Antibody Fv variants against a GNAT acetyltransferase domain protein

The target was an acetyltransferase (GNAT) domain-containing protein from Actinomycetes.

Target sequence: MTYRFVDTVPTVEEHGALAISVGWHGDFHWESVPASLAGSLCGVVAYDGEEQPVAMGRVVGDGAFYFYLQDVAVHPDHQRQGLGSQVIRRLRDQIEAMAGADCFVGLFATPDGQTLYAREGFVAENTVGMWQVLRPGKE

Starting Fv and first template, numbered sequentially along each chain: VH: QVELVQSGAEVKKPGESLKISCKGSGYNFDGSAIGWVRQAPGKGLEWMGIIFIKFSITRYSPSFQGQVTISADKSISTAYLQWSSLKASDTAMYYCATEGPGSYAFAYWGQGTLVTVSS VL: DIALTQPASVSGSPGQSITISCTGTSSFTIKNKKVSWYQQHPGKAPKLMIYDVSNRASGVSNRFSGSKSGNTASLTISGLQAEDEADYYCSSFSKKEKVYVFGGGTKLTVL

All structures and binding effects here came from computation, and none was measured.

Design 1, VH p.Pro101Glu. Predicted effect: about neutral for binding. In CDR-H3, the proline had rested against target His29. Glutamate kept that contact and added hydrogen bonds to His29 and the backbone of target Trp30. The cost of stripping water from a carboxylate may have cancelled the value of those bonds. The starting Fv remained the template.

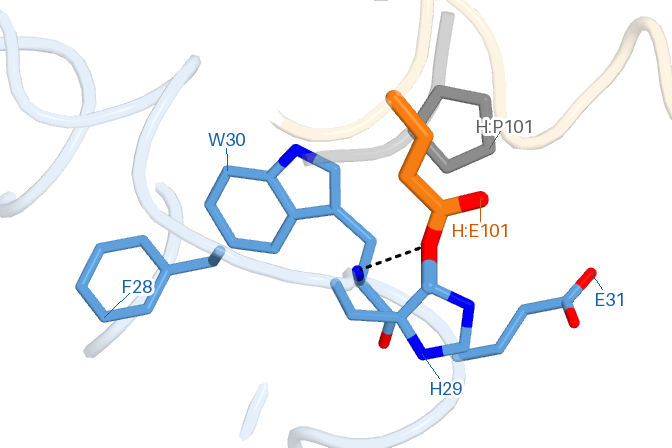
VH p.Pro101Glu beside target His29 and Trp30, with the old side chain gray, the new one orange and target residues blue. Only one of the repeated predictions is pictured each time, with dashes for its possible hydrogen bonds; a bond that most other predictions lack is treated as absent in the text.

Design 2 was VH p.Glu99Ser + VL p.Tyr51Thr. All told, this variant was predicted to bind far more weakly. VH Glu99 in CDR-H3 had only grazed target His25, and VL Tyr51 in the framework had only grazed target Lys138. The variant could not be placed reliably on the target. Such light contacts did not explain so large a loss, although either residue might have supported the binding loops. Neither swap was kept.

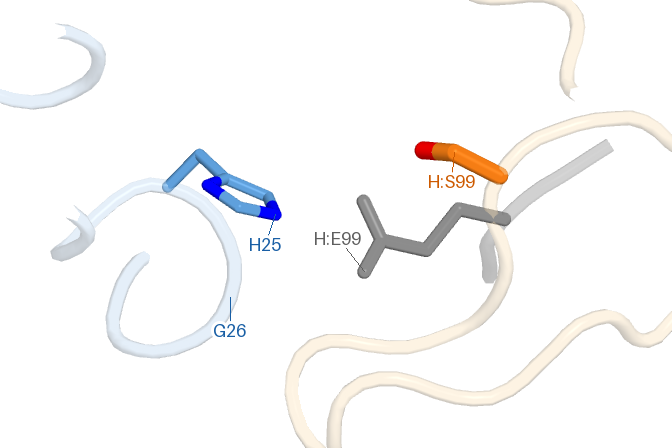
VH p.Glu99Ser, overlaid on the template's pose, near target His25 and Gly26.

In design 3, once VH p.Phe55Lys + VH p.Ile57Phe + VH p.Glu99Ala were in place, the Fv was expected to bind much more loosely. In CDR-H2, Phe55 had lain along a target helix at Glu13, Gly16 and Ile20, while VH Ile57 met target Ala17 and Ile20. No dependable complex emerged. A charge and a bulkier ring may have spoiled this largely nonpolar fit, but the loss of VH Glu99 could also have contributed. The template stood.

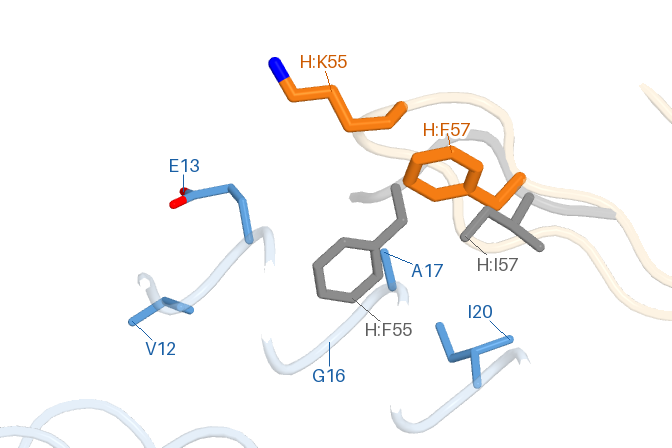
VH p.Phe55Lys + VH p.Ile57Phe, overlaid on the template's pose, with target Glu13, Gly16, Ala17 and Ile20.

Design 4 carried VH p.Lys54Trp + VH p.Pro101Ala + VH p.Tyr104Gln. Versus the template, it was modelled as by far the weaker binder. VH Lys54 had formed a salt bridge with target Glu13, and VH Pro101 had touched target His29. Tyr104 in CDR-H3 had covered target His25, Gly26 and Asp27, hydrogen bonding to Asp27 and the backbone of Gly23 and Gly26. The new binding mode was uncertain. Losing the tyrosine's ring and hydroxyl was a plausible cause, though not an isolated one, and all three swaps were dropped.

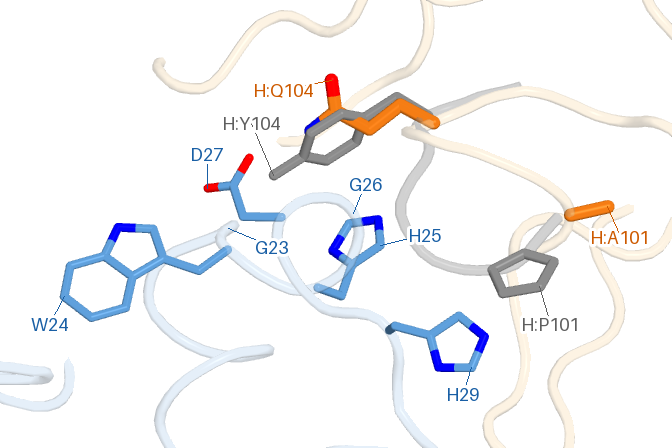
VH p.Tyr104Gln + VH p.Pro101Ala, overlaid on the template's pose, with target Gly23 through Asp27 and His29.

Under VH p.Gly102Arg, design 5, computed binding was better. The CDR-H3 glycine had made a main-chain hydrogen bond with target Phe28. Arginine gave that up and laid its long side chain against target Phe28 and His29, despite the nearby positive charge of target Arg135. Elsewhere, VH Asn28 gained a hydrogen bond to target Glu31, VH Phe55 reached target Trp30, and VL Lys95 met target Gly23. VH Lys54 lost its salt bridge, VL Lys34 its bond to target Gly26, and VL Lys98 its contact with target Val22. The added packing apparently outweighed these costs, and this design became the template.

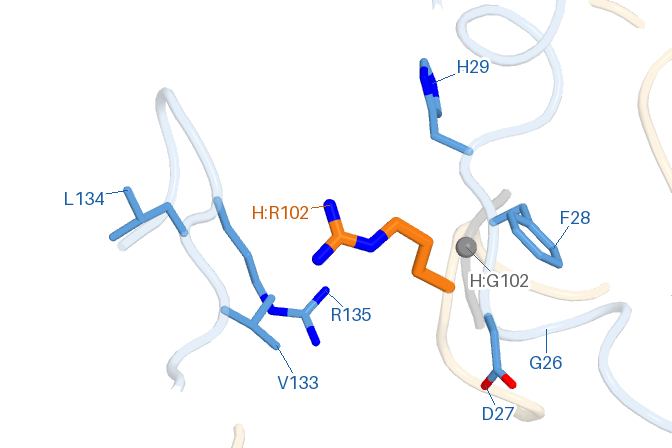
VH p.Gly102Arg with target Phe28, His29 and Arg135.

Design 6 combined VH p.Gly31Trp + VH p.Tyr104His + VL p.Ser58Tyr. Binding-wise, it was predicted to be impaired. In CDR-H1, Gly31 had scarcely reached target Trp30, whereas tryptophan spread over target Val12, Trp30, Glu31 and Pro34. VH His104 still met target Gly23, His25 and Gly26, but lacked the tyrosine's hold on Asp27 and its bonds to the Trp24 and Gly26 backbone. VL position 58 stayed peripheral. VH Arg102 gained a bond to the backbone of target Leu134, while VL Lys95 and Lys98 lost some packing. The shorter reach of histidine seemed the likeliest liability. The template was unchanged.

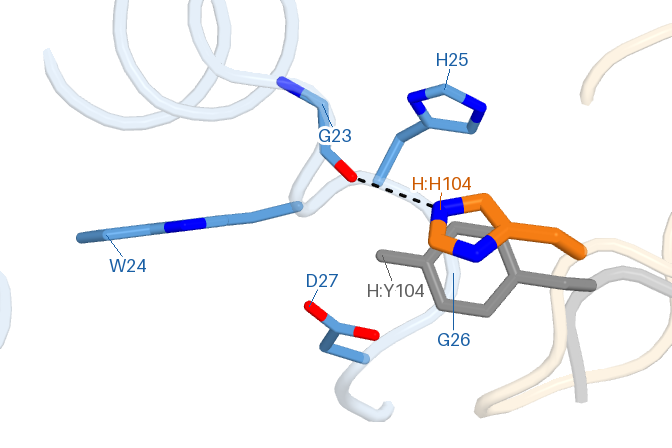
VH p.Tyr104His with target Gly23 through Asp27.

Design 7, VH p.Arg102Asp + VL p.Phe93Asn + VL p.Lys95Met. Predicted effect: strongly unfavorable for binding. In CDR-L3, Phe93 had leaned on target Gly23 and His25, and Lys95 had lain against target Gly23 and Trp24 while pairing with Asp27. Aspartate at VH 102 might have suited target Arg135, but it offered little surface for Phe28 and His29. With no credible complex to inspect, the three effects could not be separated. The design was set aside.

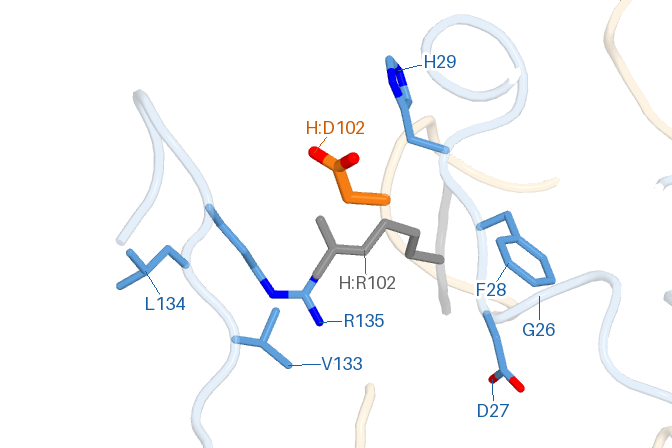
VH p.Arg102Asp, overlaid on the template's pose, with target Asp27, Phe28, His29 and Arg135.

Design 8 was VH p.Gly31Ala + VH p.Phe52Leu + VH p.Phe55Leu. All told, its modelled binding was far weaker. VH Gly31 had been marginal, but VH Phe52 had spanned target Ile20 and His25, and VH Phe55 had covered the target helix and Trp30. The variant's placement was unreliable. Leucine preserved hydrophobicity, so the result suggested a need for broad, flat rings, although the alanine could not be ruled out. Nothing was carried forward.

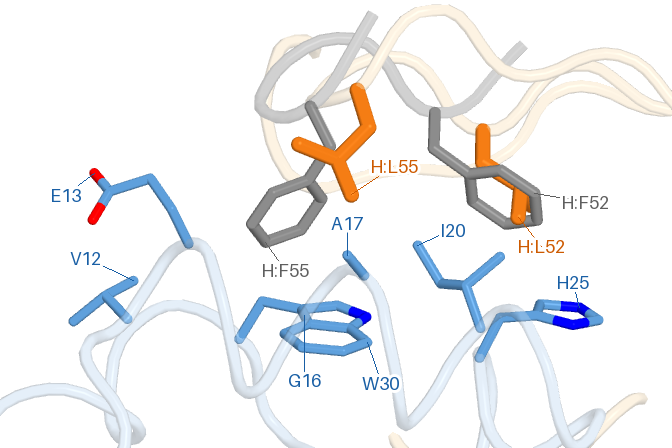
VH p.Phe55Leu + VH p.Phe52Leu with target Glu13, Gly16, Ile20, His25 and Trp30.

In design 9, once VL p.Lys95Met was made alone, the Fv was predicted to bind far more loosely. Methionine could in principle mimic the lysine's hydrocarbon stem against target Gly23 and Trp24, but could not form its salt bridge with target Asp27. Although no trustworthy pose resulted, this single swap pointed to the positive charge as important. The template kept its lysine.

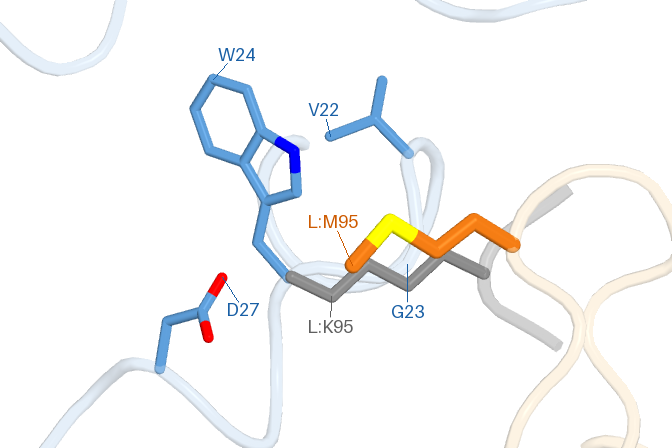
VL p.Lys95Met with target Gly23, Trp24 and Asp27.

Design 10 paired VH p.Arg102Asp + VL p.Phe93Ser. Versus the template, it was expected to be much the weaker binder. The swaps removed the side chains that had covered target Phe28 and His29 on one side and Gly23 and His25 on the other, and the complex was left unresolved. Keeping VL Lys95 was evidently not enough. Lost packing, or repulsion between the new aspartate and target Asp27, could have been responsible. Both swaps were discarded.

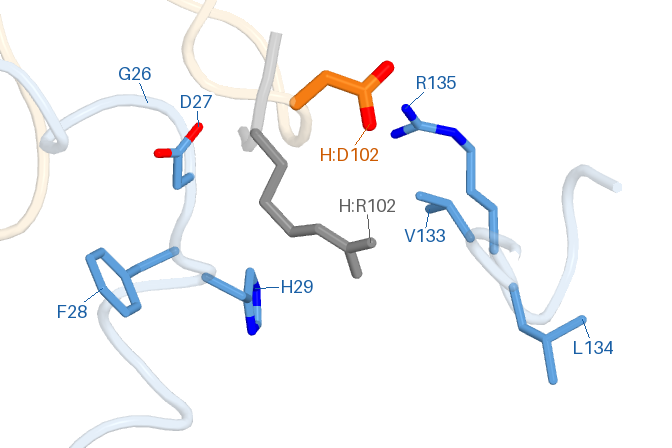
VH p.Arg102Asp, overlaid on the template's pose, near target Gly26 through His29 and Arg135.

Under VH p.Asn28Lys + VL p.Lys95Asn, design 11, predicted binding was far worse. Asn28 in CDR-H1 had hydrogen bonded to target Glu31, and VL Lys95 had paired with target Asp27. The new contacts could not be assigned with confidence. A short, neutral asparagine at VL 95 fitted the explanation for design 9, though the VH swap may have added to the loss. The template stayed.

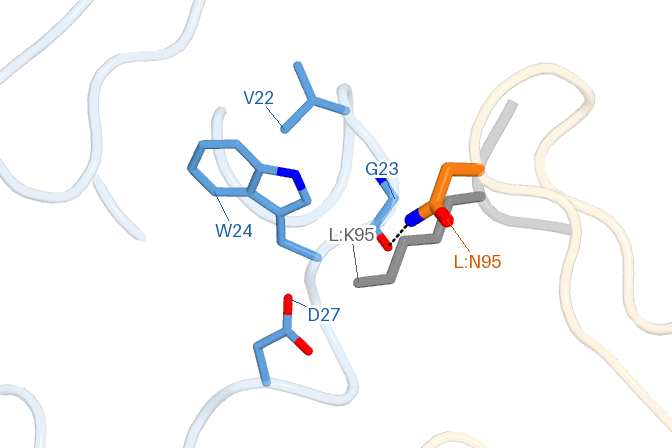
VL p.Lys95Asn with target Gly23, Trp24 and Asp27.

Design 12 introduced VH p.Ala33Pro + VL p.Asn55Ser. Binding-wise, it was computed to be improved. In CDR-H1, Ala33 had made no lasting contact, and proline just brushed target His25. In CDR-L2, serine gave up the asparagine's faint touch on target Arg135. These contacts did not account for the gain. Proline may have stiffened its loop, but neither swap was tested alone. Both entered the template.

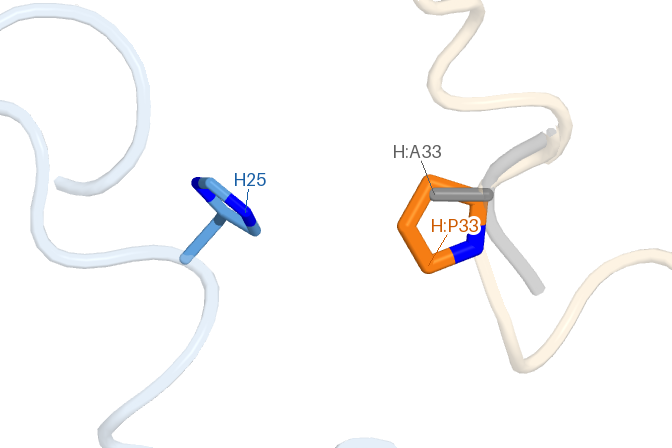
VH p.Ala33Pro with target His25.

Design 13, VH p.Phe55Met + VL p.Tyr51Gln + VL p.Lys95His. Predicted effect: strongly unfavorable for binding. VH Phe55 had contacted target Val12, Glu13, Gly16, Ile20 and Trp30, while VL Tyr51 had skimmed target Arg135. No convincing arrangement was found for the variant. Histidine, shorter than lysine and mostly uncharged, was probably a poor partner for target Asp27, and flexible methionine may have covered the helix less well. The swaps were not retained.

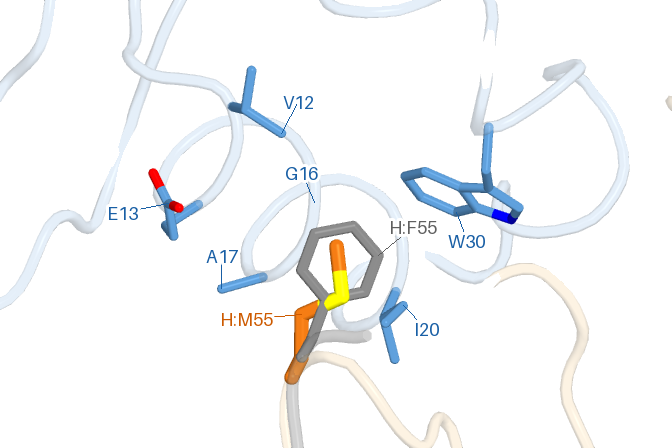
VH p.Phe55Met with target Val12, Glu13, Gly16, Ile20 and Trp30.

Design 14 was VH p.Gly31Trp + VH p.Pro101Gln + VL p.Asn32Tyr. All told, it was predicted to bind more strongly. VH Trp31 again replaced a glancing contact with packing across target Val12, Trp30, Glu31 and Pro34, this time with VH Tyr104 intact. In the template, the VH Pro101 backbone had bonded to target Arg135. Glutamine instead lay against target His29 and bonded to the Trp30 backbone, and VH Arg102 formed a main-chain bond with target Phe28. VL position 32, in CDR-L1, made no stable contact before or after. Since similar contacts at VH 101 had been neutral in design 1, the tryptophan was a plausible contributor, but its share was not isolated. All three swaps were kept.

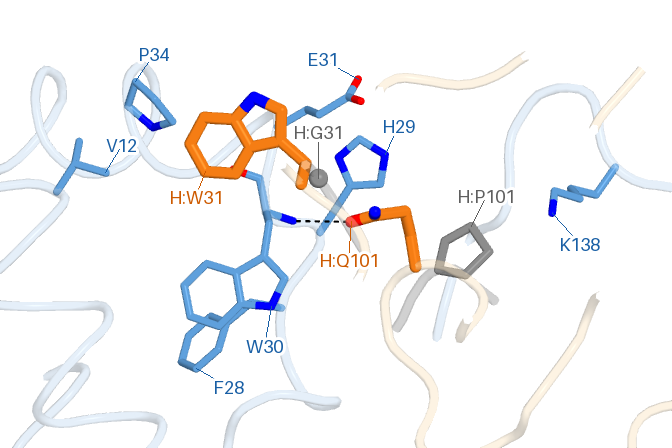
VH p.Pro101Gln + VH p.Gly31Trp with target Val12, His29, Trp30, Glu31 and Pro34.

Design 14 was the best overall, with predicted binding far better than that of the starting Fv. It carried VH p.Gly31Trp + VH p.Ala33Pro + VH p.Pro101Gln + VH p.Gly102Arg + VL p.Asn32Tyr + VL p.Asn55Ser.

Final sequence: VH: QVELVQSGAEVKKPGESLKISCKGSGYNFDWSPIGWVRQAPGKGLEWMGIIFIKFSITRYSPSFQGQVTISADKSISTAYLQWSSLKASDTAMYYCATEGQRSYAFAYWGQGTLVTVSS VL: DIALTQPASVSGSPGQSITISCTGTSSFTIKYKKVSWYQQHPGKAPKLMIYDVSSRASGVSNRFSGSKSGNTASLTISGLQAEDEADYYCSSFSKKEKVYVFGGGTKLTVL

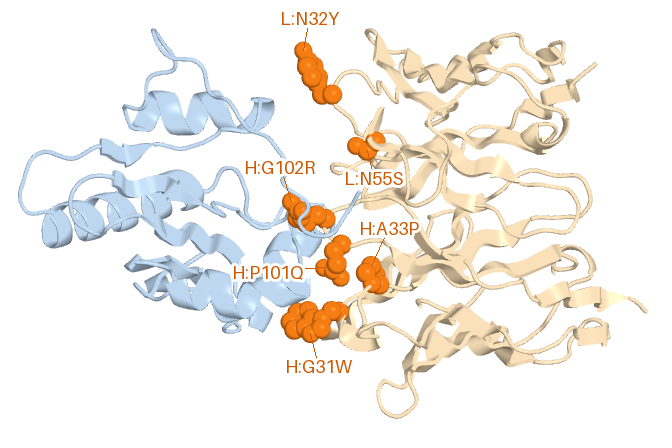
The final complex, with the target pale blue, the Fv pale orange and side chains that differ from the start as orange spheres.

The predictions favored a binder that gripped the target loop from Gly23 to His29 and covered the flanking helices. On the loop, the clearest preferences were lysine at VL 95, opposite target Asp27, and arginine over glycine at VH 102, against target Phe28 and His29. Combined swaps also supported tyrosine at VH 104 and an aromatic ring at VL 93. On the helices, the favored side chains were large and nonpolar: VH Phe52, Phe55 and Ile57 around target Ile20, and VH Trp31 by target Trp30. Polar partners completed the final model, including VH Glu99 and VL Tyr100 at target His25, VH Gln101 at the target Trp30 backbone, and VL Asp52 at target Arg135. The predictions argued against neutralizing VL Lys95 and, less separably, against shrinking the interface aromatics, removing VH Glu99 or placing aspartate at VH 102.